# Nanobody substitutions against a bacterial DinB family protein

The target is a DinB family protein from bacteria.

Target sequence: MQTISASINPTFKTLIDELRDTCLETVKLINQMEIEHLTEDQMEEILGELSVSVMHLQMHAGFVKEEIDKED

Starting nanobody, numbered sequentially like the target: DVQLQESGGGSVQAGGSLTLSCTASGLDFSRTIMGWYRQAPGKERELIATIPASGRTGYKDSVQGRFIITRDNTGDNTKSTVTLQMNRLKPEDTAVYYCNTHDMRLTKHTWGQGTRVTVSS

Predicted starting complex, target first:
Amino acid sequence: MQTISASINPTFKTLIDELRDTCLETVKLINQMEIEHLTEDQMEEILGELSVSVMHLQMHAGFVKEEIDKED
Amino acid sequence: DVQLQESGGGSVQAGGSLTLSCTASGLDFSRTIMGWYRQAPGKERELIATIPASGRTGYKDSVQGRFIITRDNTGDNTKSTVTLQMNRLKPEDTAVYYCNTHDMRLTKHTWGQGTRVTVSS
């Protein structure tokens, strides 16, 4: 079994960067939901954006996992 | 000053195919997520296909296997061409289709003007 180089894989680095960006966006949106006195329209807007963010989070977690599994 | 321009919409019979195109400029596309949304009459705009800078792709379940998103950034990442190949079209695919850029660090979207797709039975 050949060992994969210890140097950072550029593809993996890109996938990790994208996952980190998605995680940070999702947390920001969750924090926005917790602001007091939101109107119904403001809450709807935040939830709409959160739905998109969570879809990306699910995808990016999968991409990273697939890449990790290749190194086994 | 971001510029997005969609093209390729039109009318087609059910079972047919169309290719949508979006040319984008005015951003650094090396870290920008590109995507296609659609809005049917009386419905909310929905994300149907997405392609981050990594080139990996994601699709809403209703279009998975029928639609293919691709992306080609020009040499310095200041321009991007994004396409949506739509196959086996159904009447429920009738909508205005919008090209979108998404900067996740700013939670900022930029939208094209939209291109209409009509699928008749």

All structures here are computer models, and every effect on binding is predicted from them rather than measured.

## Round 1: L106I and T107A

L106I and T107A together are predicted to weaken binding relative to the starting nanobody, the initial working design. In the binder's CDR3 loop, Thr107 hydrogen-bonds to target Glu25 and Lys28 and rests against Glu49, while Leu106 only grazes target Lys28. Alanine has no hydroxyl, so lost hydrogen bonding is a plausible cause, although the model cannot place the variant reliably. Neither substitution is kept.

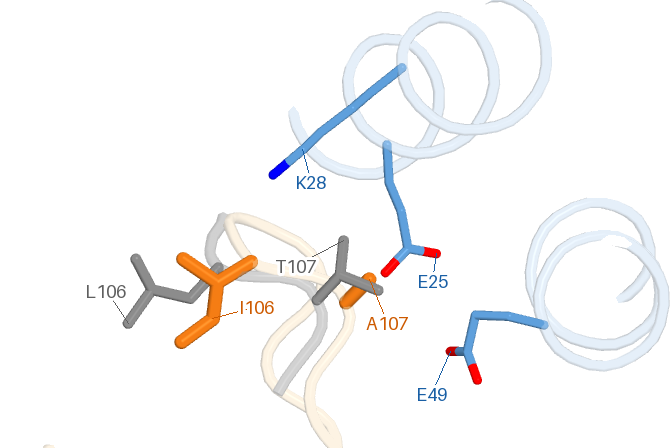
T107A and L106I near target Glu25, Lys28 and Glu49, with old side chains gray, new ones orange and target residues blue. Here and below, any dashes link polar atoms that lie close in one sampled model; the discussion ignores those that don't recur across predictions.

## Round 2: T57V and M104K

T57V with M104K gives a large predicted loss and is discarded. Binder Thr57, in CDR2, only brushes target Met59 and Phe63, whereas Met104 in CDR3 nestles against target Asp21, Thr22, Glu25 and His56. Lysine might seem suited to those acids, but burying a charge means shedding its bound water, which may cost too much here. The variant's position is too uncertain to confirm this.

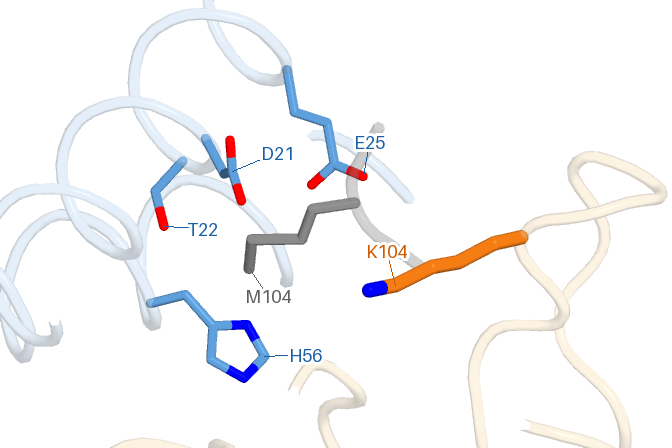
M104K overlaid on the working design's pose, with target Asp21, Thr22, Glu25 and His56.

## Round 3: T57L and D103Y

With T57L and D103Y, the nanobody is far less likely to bind, by the model, so both are dropped. Like Thr57, binder Asp103 in CDR3 is peripheral, making only faint contact with target Glu25. Such light contacts do not explain the result, and no dependable bound structure emerges.

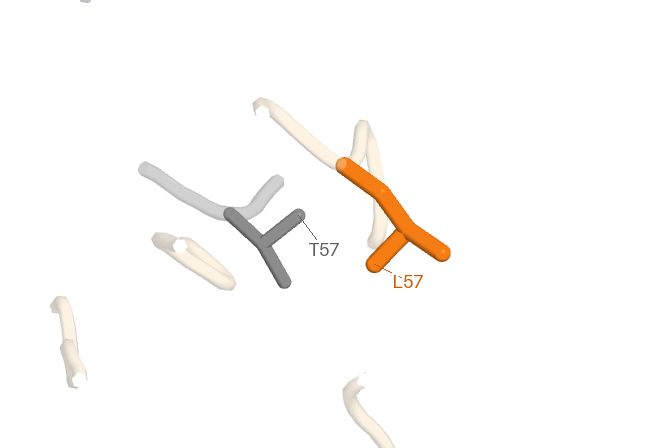
T57L, with no target residue near enough to be drawn.

## Round 4: T50I and R105Y

T50I and R105Y make the modelled interaction much weaker. Binder Thr50 in CDR2 hydrogen-bonds to target His56 and lies against it and Met59, while Arg105 in CDR3 forms a salt bridge with target Asp21. Isoleucine lacks the hydroxyl and tyrosine the positive charge. Either could matter, but the new contacts are unresolved. The working design stands.

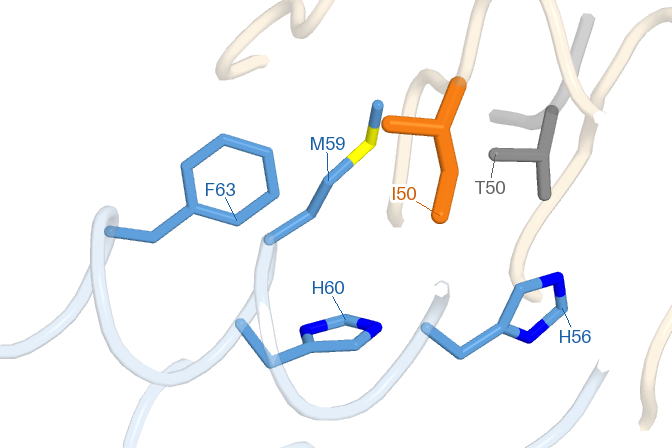
T50I beside target His56, Met59, His60 and Phe63.

## Round 5: H102R and L106T

Combining H102R with L106T is predicted to weaken binding greatly, and neither is retained. Binder His102 in CDR3 hydrogen-bonds to target Glu25. Arginine can also pair with glutamate, but may be too long for this spot. With no trustworthy placement of the variant, its effect cannot be separated from that of the smaller, more polar residue at binder position 106.

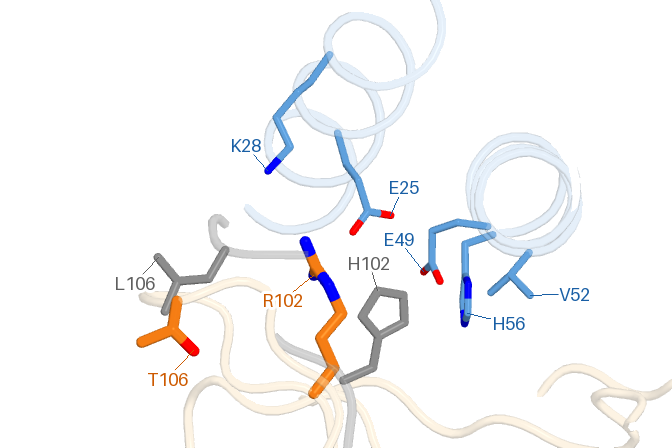
H102R and L106T superimposed on the working design's pose, near target Glu25, Lys28 and Glu49.

## Round 6: R31K and P52H

A large predicted loss follows R31K and P52H. Binder Arg31 in CDR1 has no consistent target contact, while Pro52 in CDR2 sits against target His60. Proline is compact and restricts the backbone, so a bulkier histidine could crowd the interface or loosen the loop. This remains an inference, since the model settles on no clear complex. The pair is set aside.

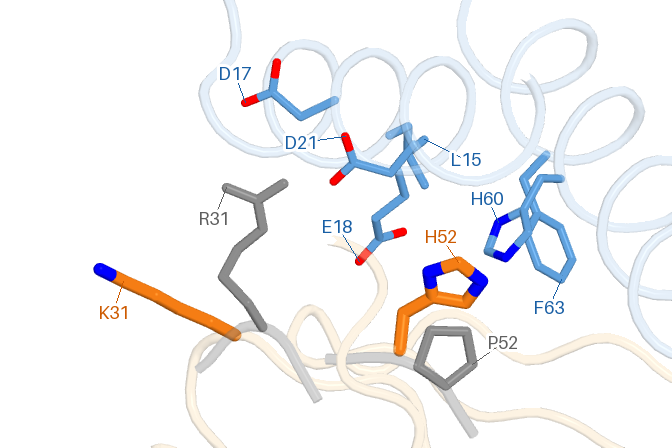
P52H and R31K, with target residues including Glu18, His60 and Phe63.

## Round 7: T57Q and R105Y

The modelled interaction gets much weaker with T57Q and R105Y, leaving the working design unchanged. Tyrosine again removes the charge that binder Arg105 offers target Asp21. The repetition suggests that this salt bridge matters, but glutamine at binder position 57 may contribute too, and the variant's binding geometry is unclear.

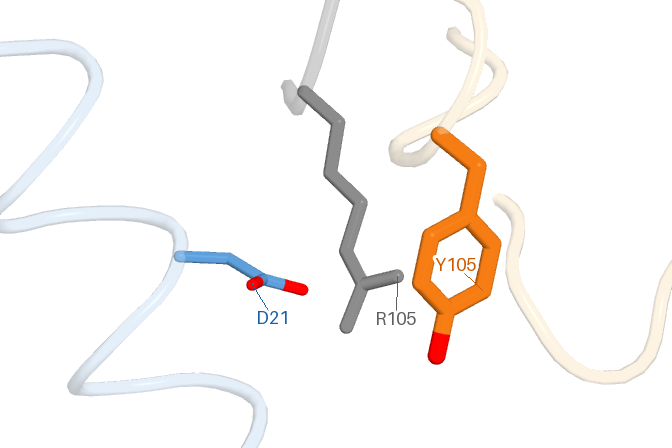
R105Y laid onto the working design's pose beside target Asp21.

## Round 8: T50E and T57V

T50E plus T57V leaves the nanobody far less likely to bind, by the model, and is not adopted. Glutamate puts a longer, charged side chain where binder Thr50 fits against target His56 and Met59. That partly nonpolar patch may accommodate it poorly, though there is no reliable structure to check. T57V also appeared in round 2 and cannot be assumed harmless.

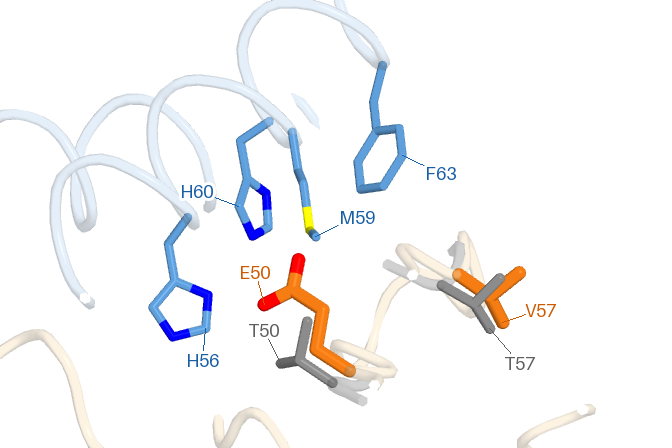
T50E and T57V with target His56, Met59, His60 and Phe63.

## Round 9: I33V and R105W

I33V and R105W bring a large predicted loss, and both are dropped. Valine shortens binder Ile33, a CDR1 residue that just reaches target His56. Tryptophan replaces binder Arg105 with bulky, neutral rings that cannot form a salt bridge to target Asp21. The new contacts are uncertain, but the result fits a preference for arginine over aromatics here.

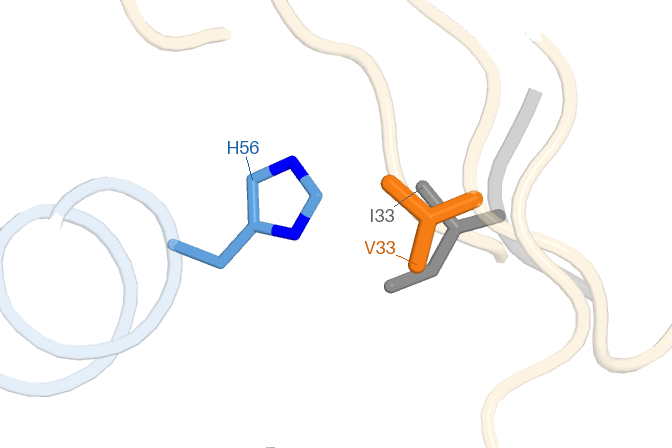
I33V next to target His56.

## Round 10: R56Y and M104T

Binding is predicted to weaken with R56Y and M104T, so neither carries forward. Binder Arg56 in CDR2 lies along target Leu15 and Phe63 and forms salt bridges with Glu66 and Glu67, close to the like-charged Lys70. Tyrosine gives up that charge and flexibility, while threonine may be too short to fill the space of binder Met104. The model offers no firm arrangement to distinguish these explanations.

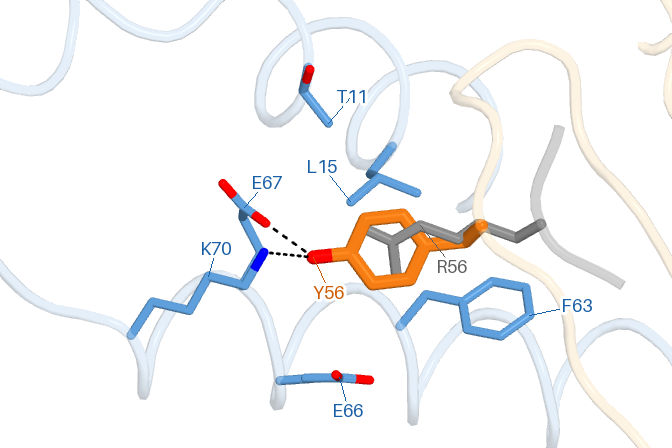
R56Y among target residues including Leu15, Phe63, Glu66, Glu67 and Lys70.

## Round 11: A53D and M104Q

A53D with M104Q gives a predicted gain, and both enter the working design. Binder Gln104 stays against target Asp21, Thr22 and Glu25, gives up methionine's contact with His56, and adds a hydrogen bond to Thr22. Glutamine has roughly methionine's reach, with a neutral amide suited to this polar patch.

In CDR2, binder Asp53 only skims target Glu18, losing the backbone hydrogen bond that alanine made there. The contacts thus point toward glutamine as the helpful change, though neither substitution is tested alone.

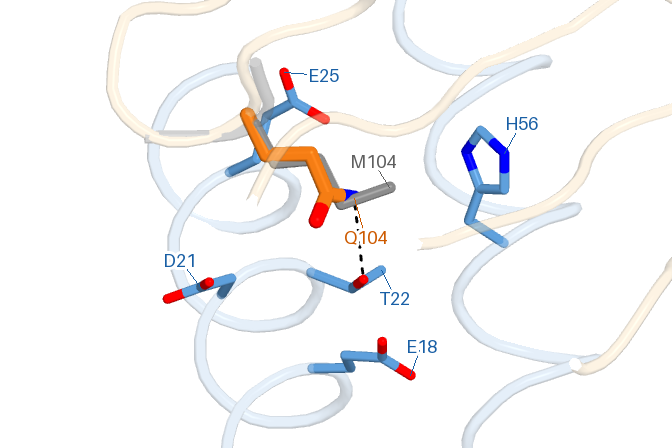
M104Q with target Glu18, Asp21, Thr22, Glu25 and His56.

## Round 12: H102Y and L106R

H102Y and L106R are predicted to weaken binding sharply against the updated working design, which stays. There, binder His102 hydrogen-bonds to target Glu25 and Glu49, and Leu106 has a backbone hydrogen bond with target Lys28. Tyrosine may be too large for the histidine's site, and arginine brings positive charge near that lysine. Both ideas are tentative because the variant has no well-defined placement.

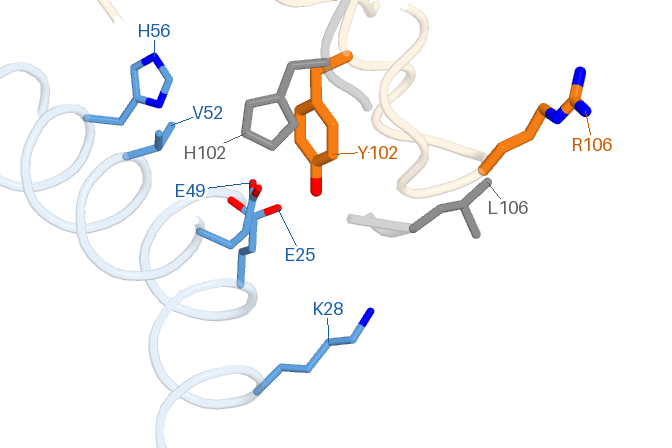
H102Y and L106R overlaid on the working design's pose, near target Glu25, Lys28 and Glu49.

## Round 13: S54N and Q104T

By the model, S54N and Q104T make the nanobody much less likely to bind, and neither is kept. Binder Ser54 in CDR2 holds target Glu18 through backbone and side-chain hydrogen bonds, a geometry that asparagine may disturb. Threonine at binder position 104 probably lacks glutamine's reach toward target Thr22, consistent with round 10, although the new contacts cannot be established.

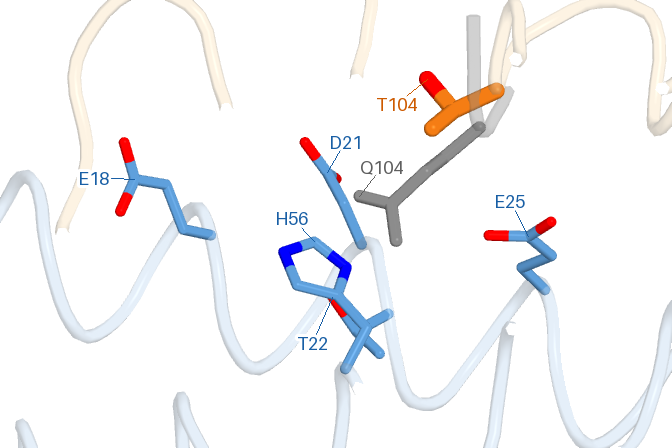
Q104T with target Glu18, Asp21, Thr22, Glu25 and His56.

## Round 14: D53Y and R56K

The modelled interaction gets stronger with D53Y and R56K, and both are carried forward. Where aspartate hardly reached the target, binder Tyr53 lies against target Thr14 and Glu18, restores the backbone hydrogen bond to Glu18, and hydrogen-bonds to Asp21. A broad ring with a polar tip seems well matched to this helical surface.

Binder Lys56 keeps the contacts with target Leu15 and Phe63, losing both arginine's salt bridge to Glu67 and its closeness to the positive Lys70. Binder Pro52 also trades contact with target Glu18 for Met59. The gain could reflect tyrosine's added contacts, reduced repulsion, or both.

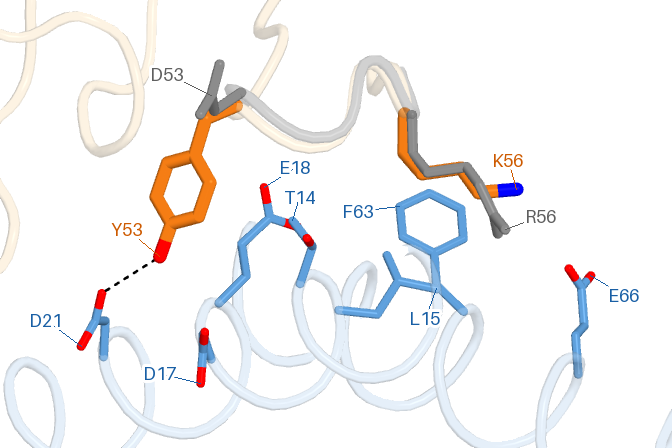
R56K and D53Y with target residues including Thr14, Leu15, Glu18, Asp21 and Phe63.

## Round 15: Y53R and H102R

Y53R and H102R produce a large predicted loss and are discarded. The binder gives up the ring that covers target Thr14 and Glu18, along with the histidine bonded to target Glu25. Where the arginines would settle is unclear, but adding positive charge near acidic residues apparently does not compensate for a change in shape.

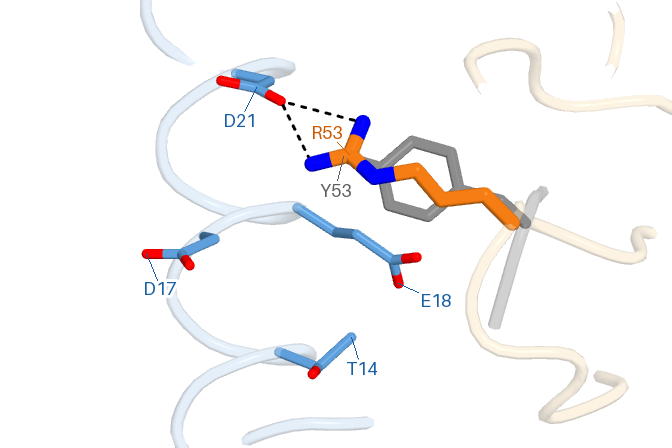
Y53R beside target Thr14, Asp17, Glu18 and Asp21.

## Round 16: S54L and H109N

With S54L and H109N, binding is predicted to weaken greatly, so the working design is unchanged. Leucine cannot reproduce the side-chain hydrogen bond from binder Ser54 to target Glu18. In CDR3, His109 leans on and hydrogen-bonds to target Glu49, which the shorter asparagine may not reach. Either could explain the loss, as the model finds no convincing bound arrangement to tell them apart.

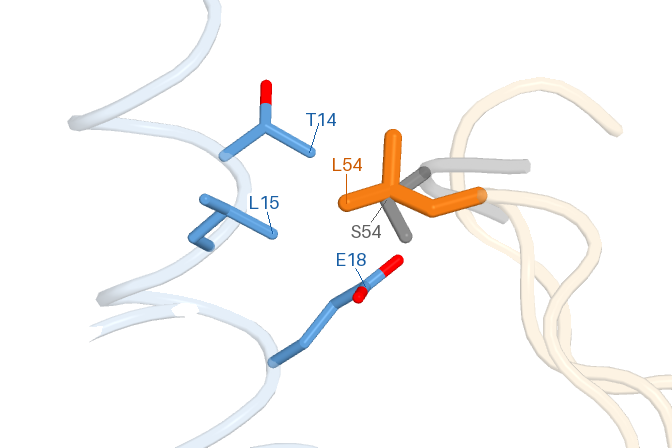
S54L near target Thr14, Leu15 and Glu18.

## Round 17: T50V and T107N

T50V and T107N make the modelled interaction far weaker and are not retained. Binder Val50, nearly threonine's shape, still sits against target His56 and Met59 but loses the hydrogen bond to His56. Binder Asn107 loses the bonds to target Glu25 and Lys28 and makes only glancing contact with Glu25, Leu29 and Glu49.

The effects spread. Binder Tyr53 loses its packing against target Thr14 and Glu18, and Pro52 shifts from target Met59 back to Glu18. Binder Arg105 gains packing against target Asp21 and a backbone hydrogen bond to Lys28. The threonine hydroxyls may therefore help align the wider interface, though their separate roles are untested.

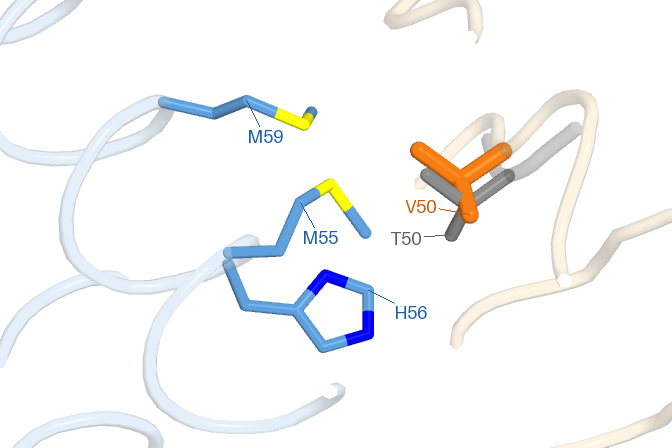
T50V with target Met55, His56 and Met59.

## The resulting design

The best design overall comes from round 14 and carries A53Y, R56K and M104Q relative to the start. By the model, it is far more likely to bind than the starting nanobody, although confidence in its interface is only moderate.

Final sequence: DVQLQESGGGSVQAGGSLTLSCTASGLDFSRTIMGWYRQAPGKERELIATIPYSGKTGYKDSVQGRFIITRDNTGDNTKSTVTLQMNRLKPEDTAVYYCNTHDQRLTKHTWGQGTRVTVSS

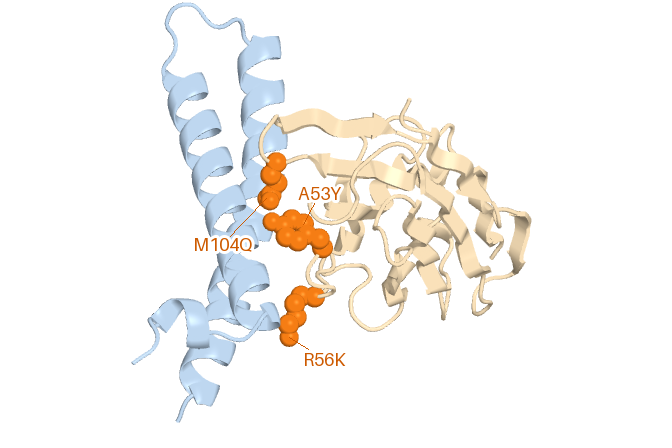
The final complex, with the target pale blue, the binder pale orange and side chains that differ from the start as orange spheres.

## What this target wants from a binder

The predictions favor CDR2 and CDR3 side chains that combine close packing with well-placed hydrogen bonds on the target's helices. Because substitutions came in pairs, preferences at single positions are inferences.

In CDR2, the favored residues are a small hydroxyl-bearing Thr50 for target His56, a compact Pro52 against target Met59 and His60, and an aromatic Tyr53 spanning target Thr14, Glu18 and Asp21. A small, polar Ser54 serves target Glu18, and a long, flexible Lys56 lies along target Leu15 and Phe63. Outside this loop, binder Ile33 meets target His56, and the framework's Leu47, never varied, covers target Val52 and Met55.

In CDR3, the predictions favor a long, neutral, polar Gln104 reaching target Thr22 and a positive Arg105 paired with target Asp21. Binder His102, Thr107 and His109 supply hydrogen bonds to the target patch of Glu25, Lys28 and Glu49.

The modelled losses argue against removing the binder's hydroxyls at 50, 54 or 107, enlarging 52 or 102, putting threonine at 104, or placing an aromatic at 105. They also caution against relying on charge: although this target surface is rich in acids, every variant that introduces a positive side chain at binder position 53, 102, 104 or 106 is predicted to bind much more weakly.